Student: What is the target?

Tutor: A DNA breaking-rejoining protein from Comamonas, or possibly one domain of it. The site is a set of beta strands with neighbouring loops and a short helical stretch.

Student: The target sequence is: MTRFQPMLATAALLSLLTLHLSSISMAQVAFTRPGDYTSSYSGQVTGNGVVQYGLETRPFQRIIVTFNTNNPSSRMNVLKGGSAESLCHGSADSNTCTFLVERGTSYRVMIYLTREAAQRGESARFTLTTEEST

The starting minibinder is: MEIRVLRVEPLPGGFWLVELEYTAPPKDDPEAPDPDDWRVTVTAFLIRNAPTPEAAIRAAVEMLRRFQR

In silico complex, binder last:
Amino acid sequence: MTRFQPMLATAALLSLLTLHLSSISMAQVAFTRPGDYTSSYSGQVTGNGVVQYGLETRPFQRIIVTFNTNNPSSRMNVLKGGSAESLCHGSADSNTCTFLVERGTSYRVMIYLTREAAQRGESARFTLTTEEST
Amino acid sequence: MEIRVLRVEPLPGGFWLVELEYTAPPKDDPEAPDPDDWRVTVTAFLIRNAPTPEAAIRAAVEMLRRFQR
């Protein structure tokens, strides 16, 4: 008794739809030596949207954050934890922030478009790379 | 504040990617953004050495709360 299962065709169509809904963000970690690593986070910001990225840090570590973007109207700010004051600003032309991690302090990166670009409904695809400086 | 988990993904070296969405305060909050200027914040974390995805999520939520006043 042979059964043809139309469910196989339905499963294939669902798989194709899942591929079309692929995530626009990804992260990677690469170890350069025991206990030392670089990380990256790629994503997108659109219009008035803001992306926030929490940094993994150790006290007294010197951190380099590199911002790569396809839209020169995007910006990257590094802030201490809950502070509204930026300790560093980045852009497509000045895309690197370096700082020394303070004890008991957390850090975040905010990525956004300038007001004029946001009002035009622009988008930016970006990559943040975080590494220790020797 | 209402926090939703958008994604949790294991990465090499004992890391997790956790992406959170949090809903901004309601309109009747005087510090809340104007609805016409509303911003949806996606907050991403790399969490190290969590034994389970639930532990990774809890660690990320704790870090997000430290960014709130």

Tutor: Every structure and effect on binding here is a computational judgement from a predicted interface, not a measurement. Each design is compared with the running best, initially the starting minibinder. Mutated residues belong to the binder, and the partners they touch belong to the target.

Student: Val40, in the binder's third strand, grazes Val50. Is V40R favourable or unfavourable for binding?

Tutor: Neither; it is predicted to be neutral and is not kept. Arg40 hydrogen-bonds to Val50 backbone to backbone, without evident benefit.

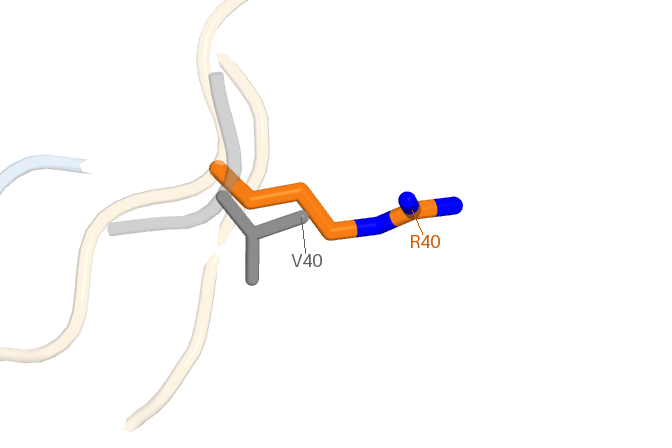
V40R, with no target residue near enough to draw; close-ups show old side chains gray, new ones orange and target residues blue. Only one of the repeated predictions is pictured each time, with dashes for its possible hydrogen bonds; a bond that most other predictions lack is treated as absent in the text.

Student: Leu46, on the same strand, lightly touches Ala27, Val29, Tyr53 and their neighbours. Does L46N leave binding unchanged?

Tutor: No, predicted binding drops sharply. Asn46 lies against Tyr53 and hydrogen-bonds to it, so the contacts don't explain the loss.

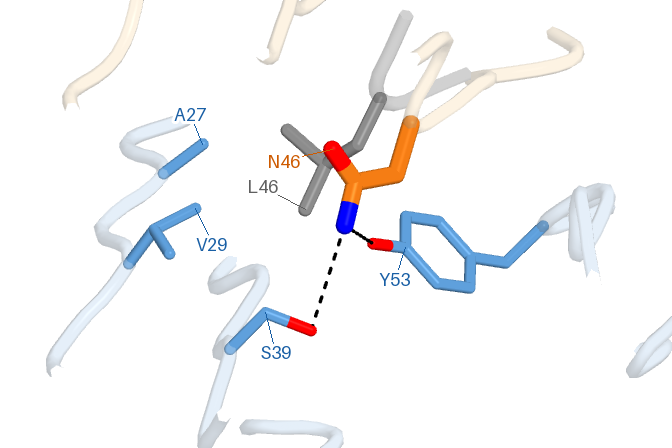
L46N with target Ala27, Val29, Ser39 and Tyr53.

Student: Leu17 rests on Ala27 and Tyr41, and the helix residue Phe67 on Gly54, Gly81 and Arg108, while Leu46 and Arg48 make only light contact. Is combining L17I, L46A, R48I and F67R neutral?

Tutor: No, it is predicted to be very detrimental. No reliable binding arrangement emerges, and no single mutation can be blamed.

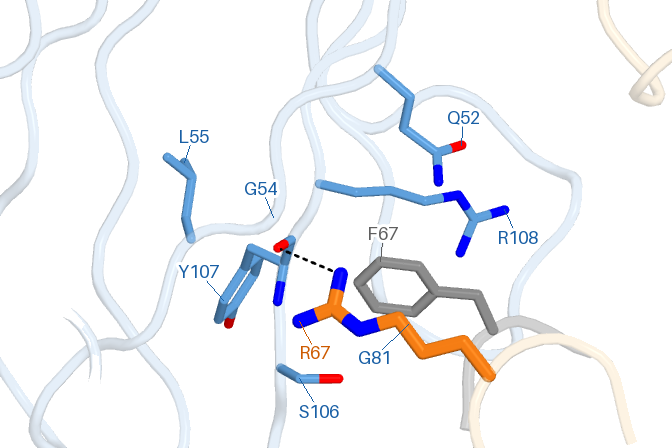
F67R with target Gly54, Gly81 and Arg108.

Student: Is F67Q alone, replacing that ring against Gly54, Gly81 and Arg108, favourable or unfavourable?

Tutor: Strongly unfavourable, by prediction. Gln67 keeps Gly81 and Arg108 and gains a backbone hydrogen bond with Gly82, but loses Gly54. Glycines leave backbone exposed, which a flat ring probably covers better than a flexible polar chain.

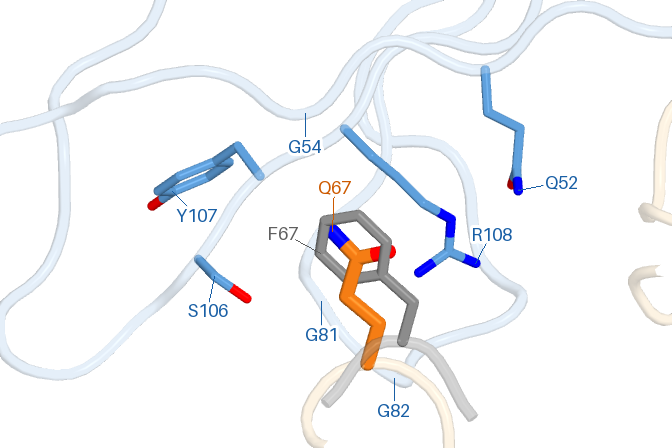
F67Q with target Gly54, Gly81, Gly82 and Arg108.

Student: Back at Val40, which grazes Val50, does V40E leave binding unchanged?

Tutor: Yes, essentially unchanged in the prediction, and it is not kept. Glu40 only skims Gly49 and Val50, suggesting this side chain matters little here.

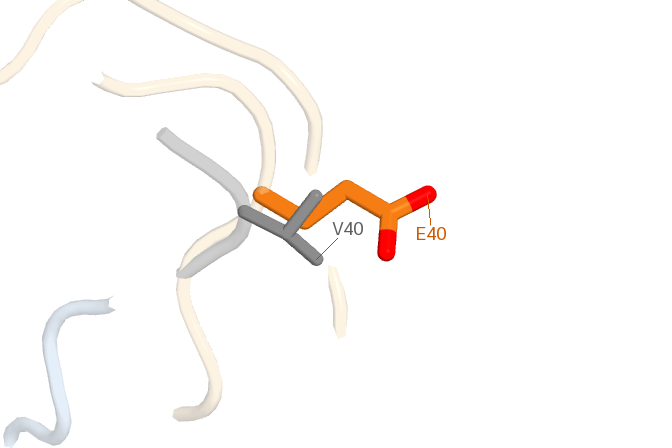
V40E, with no target residue near enough to draw.

Student: Leu11 touches Ala27, Phe15 covers Val29, Phe31 and Tyr37, Val42 pairs backbones with Gln52, and Phe67 covers the glycines. Is combining L11F, F15I, V42W and F67L neutral?

Tutor: No, it is computed to be severely detrimental, with no dependable placement of the binder. Reshaping several hydrophobic side chains at once may spoil the fit.

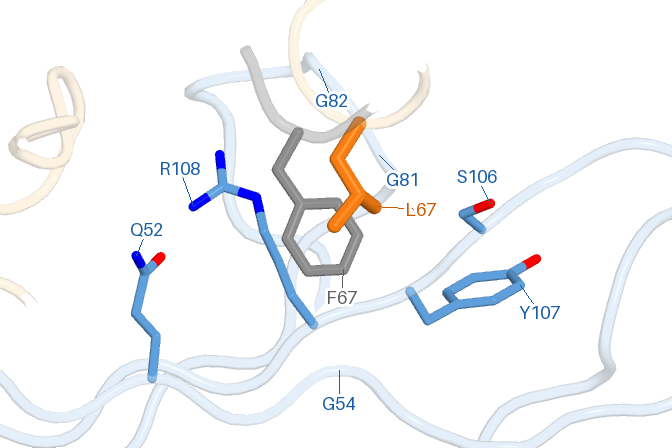
F67L with target Gly54, Gly81 and Arg108.

Student: Glu19, in the second strand, hydrogen-bonds to Ser25 and Tyr41. Is E19K favourable or unfavourable?

Tutor: It is predicted to be very unfavourable. Lys19 turns to Ile24, the binder moves, and its Arg7 loses Ser25 while its Leu17 loses Tyr41. A carboxylate can accept hydrogen bonds from both hydroxyls and lysine cannot, which probably unsettles this cluster.

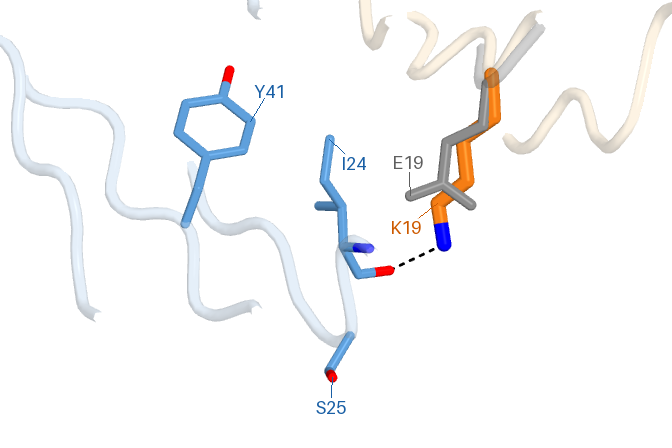
E19K with target Ile24, Ser25 and Tyr41.

Student: Does F67L alone, at the position against Gly54, Gly81 and Arg108, leave binding unchanged?

Tutor: No, predicted binding goes down, though less than with glutamine. Leu67 touches Gly81, Ser106, Tyr107 and Arg108 and pairs backbones with Gly82, but also loses Gly54. Hydrophobicity seems only a partial substitute for the ring.

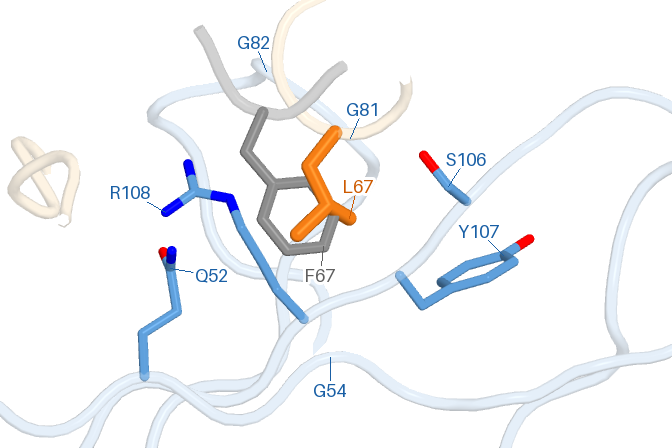
F67L with target Gly54, Gly81, Gly82, Ser106, Tyr107 and Arg108.

Student: Phe45, in the third strand, lies against Gly54. Is F45T neutral?

Tutor: No, it is predicted to be detrimental. Thr45 still touches Gly54 and adds a hydrogen bond to its backbone, so the contacts offer no clear reason.

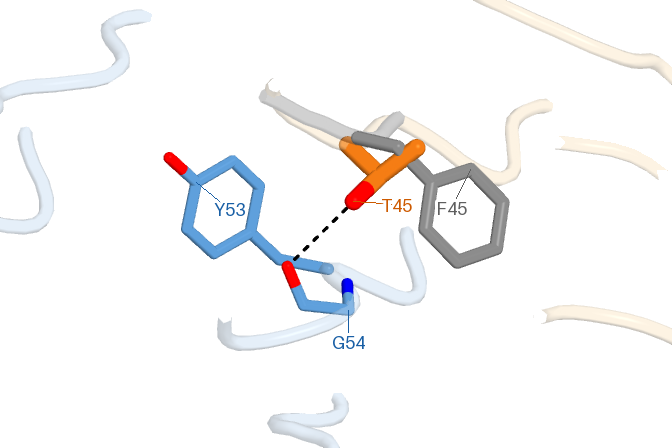
F45T with target Tyr53 and Gly54.

Student: Leu17 rests on Ala27 and Tyr41, Val42 pairs with Gln52, Leu46 grazes Tyr53, and Phe67 covers the glycines. Are L17M, V42S, L46N and F67Y together favourable or unfavourable?

Tutor: Strongly unfavourable in the model. The binder is displaced: Met17 loses its hold, Asn46 bonds to Tyr41, and Tyr67 slides to Lys80, Gly81 and Gly82, although Ser42 keeps the pairing. Binder Arg7 also loses Ser25, so the damage looks distributed.

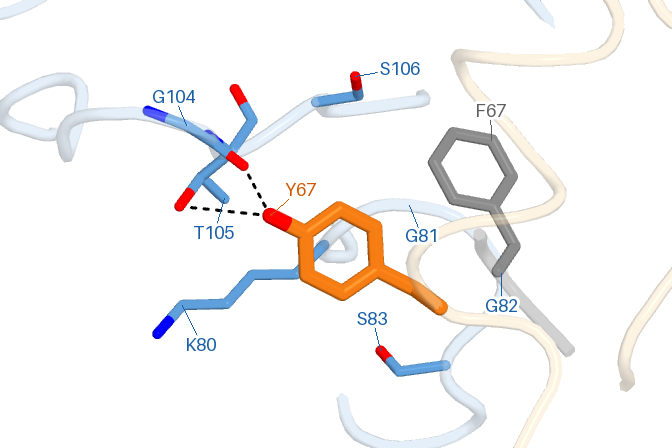
F67Y with target Lys80, Gly81 and Gly82.

Student: Arg7 hydrogen-bonds to Ser23 and Ser25, Leu11 and Leu17 share Ala27, and Arg66 brushes Gly81 and Gly82. Does combining R7Y, L11F, L17A and R66K leave binding unchanged?

Tutor: No, predicted binding falls. The binder repositions, Tyr7 finds no lasting partner, Phe11 and Ala17 move to Phe31, and Lys66 skims Gly82. Binder Glu19 loses Ser25, again suggesting that this polar cluster helps set the alignment.

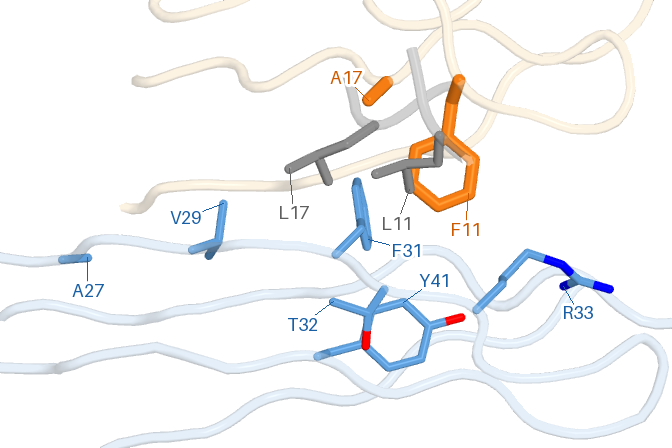
L11F and L17A with target Ala27, Val29, Phe31 and Tyr41.

Student: Leu17 meets Ala27 and Tyr41, Phe45 meets Gly54, and Val40 and Leu46 touch only lightly. Is combining L17F, V40N, F45A and L46I neutral?

Tutor: Yes, it is predicted to be neutral, and it is not kept. Phe17 adds Ser25 and Ile46 settles against Ala27 and Val29, while Asn40 and Ala45 make scant contact. Better hydrophobic packing may offset the missing ring at 45.

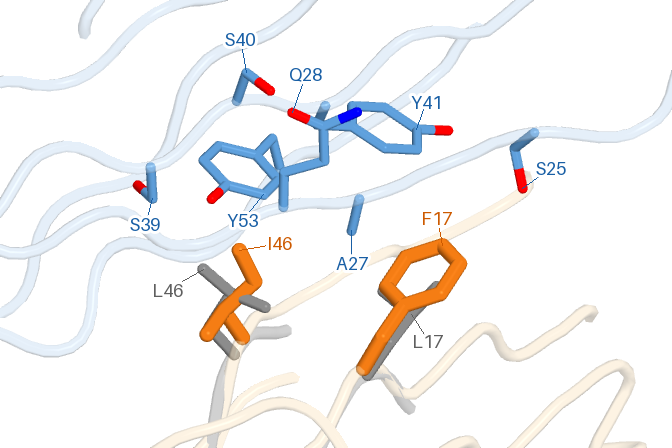
L46I and L17F with target Ser25, Ala27, Tyr41 and Tyr53.

Student: In the binder's long loop, Ala32 has no regular partner and Asp37 grazes Asn48. Thr43 touches and hydrogen-bonds to Gln52, and Leu46 grazes Tyr53. Are A32P, D37E, T43S and L46N together favourable or unfavourable?

Tutor: Favourable, by prediction, and this design becomes the running best. Ser43 keeps the hydrogen bond, while Pro32, Glu37 and Asn46 touch little or nothing. Binder Trp38 now meets target Tyr112, and binder Met63 meets target Gly54. Proline may stiffen the loop, but no mutation is isolated, and L46N alone is predicted to be harmful, so context evidently matters.

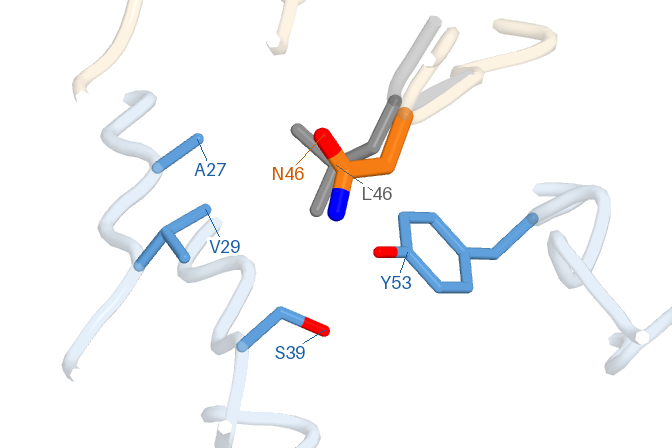
L46N with target Ala27, Val29, Ser39 and Tyr53.

Student: On this new running best, Leu11 in the first strand touches Ala27. Does L11I leave binding unchanged?

Tutor: Yes, as modelled, and Leu11 stays. Ile11 also touches Ala27, so either hydrophobic shape seems to serve.

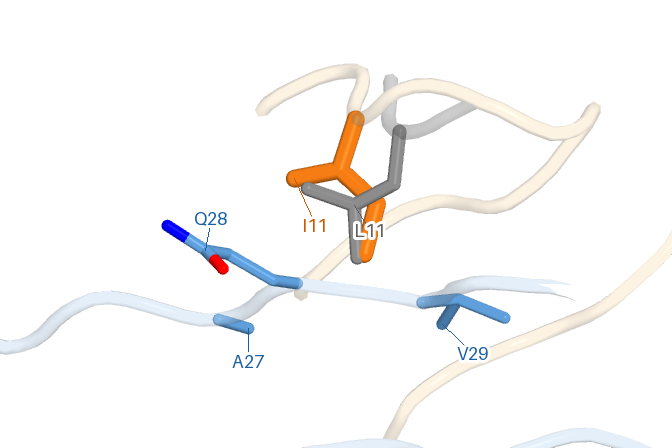
L11I with target Ala27, Gln28 and Val29.

Student: Val40 now sits against Val50. Is V40R neutral in this background?

Tutor: No, it is predicted to be beneficial, and it joins the running best. Arg40 pairs backbones with Val50, and the binder's loop rearranges its contacts: Asp28 reaches Met110, Asp29 reaches Tyr112 and Pro33 reaches Ala118 on the target, while binder Trp38 lets go. The same backbone bond brought no predicted gain earlier, so the benefit may come through the altered loop.

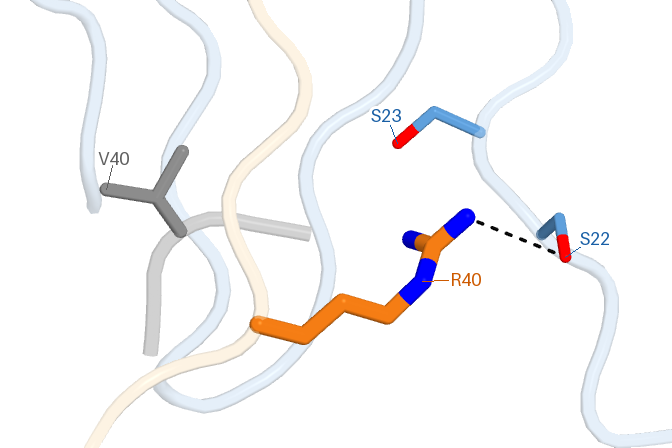
V40R with target Ser22 and Ser23, the old binder overlaid on the new pose.

Student: That loop's Pro33 lies against Asn48 and Ala118, and its backbone bonds to Gln119. Is P33T favourable or unfavourable?

Tutor: Markedly unfavourable, by prediction. Thr33 bonds to Asn48 and touches Arg115, but binder Asp28 and Asp29 lose their packing against target Met110 and Tyr112. Proline's rigidity probably holds the loop in place.

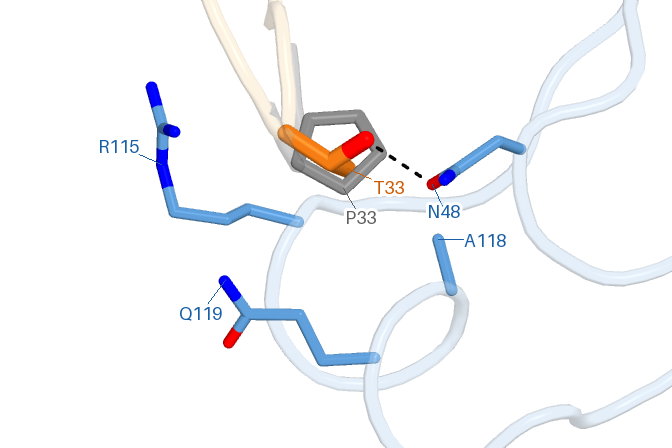
P33T with target Asn48, Arg115, Ala118 and Gln119.

Student: Tyr22 grazes Gln52, Glu31 grazes Arg115, Ser43 hydrogen-bonds to Gln52, and Arg48 forms a salt bridge with Glu56. Does combining Y22R, E31K, S43K and R48E leave binding unchanged?

Tutor: No, predicted binding falls steeply, and the binder docks differently. Lys43 forms a salt bridge with Glu85, and the other new residues find no stable partners. Charge reversals facing target Glu56 and Arg115 could contribute, though neither is isolated.

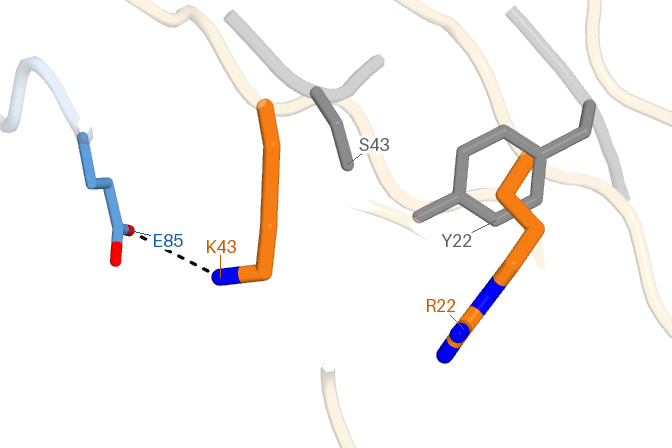
S43K and Y22R with target Glu85, the old binder overlaid on the new pose.

Student: Glu31 grazes Arg115, Thr41 touches Val50, Val42 pairs with Val50 and Gln52, and Asn46 bonds to Tyr53. Is combining E31D, T41L, V42W and N46R neutral?

Tutor: No, it is predicted to be highly detrimental. Asp31 loses contact, but Leu41 adds Gln52, Trp42 adds Tyr41 and Val51, and Arg46 gains hydrogen bonds and a salt bridge with Glu132. The bulkier strand seems to push the binder aside, costing its loop the contacts with target Arg108, Met110 and Tyr112.

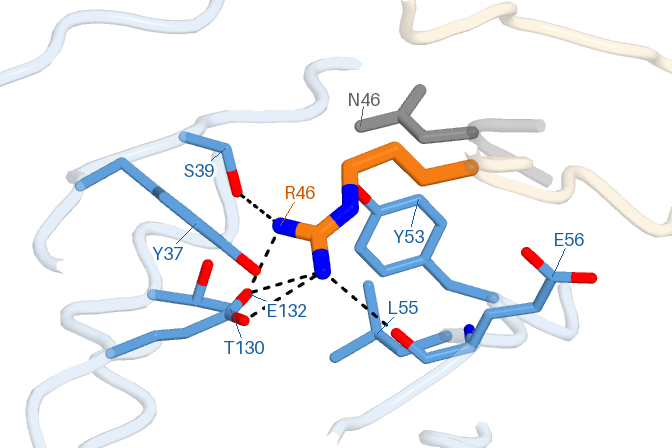
N46R with target Ser39, Tyr53, Leu55, Glu56 and Glu132.

Student: Which design is best overall?

Tutor: The one carrying A32P, D37E, V40R, T43S and L46N. Its modelled interface is confident, and it is predicted to bind far better than the start.

Its sequence is: MEIRVLRVEPLPGGFWLVELEYTAPPKDDPEPPDPDEWRRTVSAFNIRNAPTPEAAIRAAVEMLRRFQR

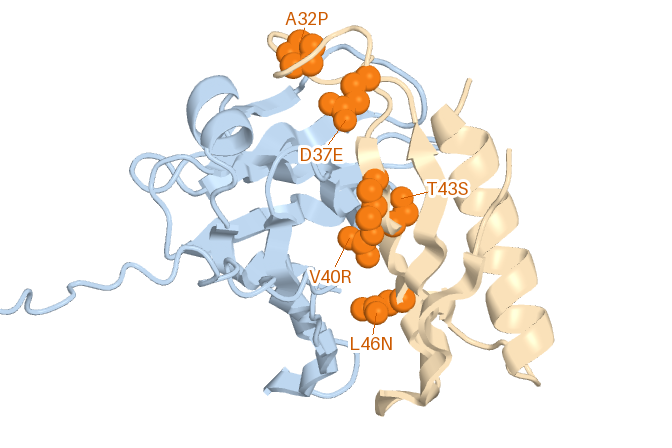
The final complex, with the target pale blue, the binder pale orange and side chains differing from the start as orange spheres.

Student: What does this target want from a binder?

Tutor: The predictions favor a strand, binder residues 40 to 44, pairing backbones with target Val50, Gln52 and Gly54, with a small hydroxyl at 43 for Gln52. They favor binder Glu19 and Arg7 bonding around target Ser25, hydrophobic side chains at 11, 15 and 17 over Ala27, Val29 and Tyr41, and phenylalanine at 67 over Gly54, Gly81 and Arg108.

The favored loop keeps Pro33 beside the target's helix, with binder Asp28 pairing with Arg108 and Asp29 against Tyr112. Binder Arg48 complements target Glu56, while the best choices at 40 and 46 depend on their surroundings.

The predictions argue against lysine at 19, threonine at 33 or 45, and replacing the ring at 67. More tentatively, they disfavor charge reversals and crowding the pairing strand, since extra local contacts can cost the alignment of the whole binder.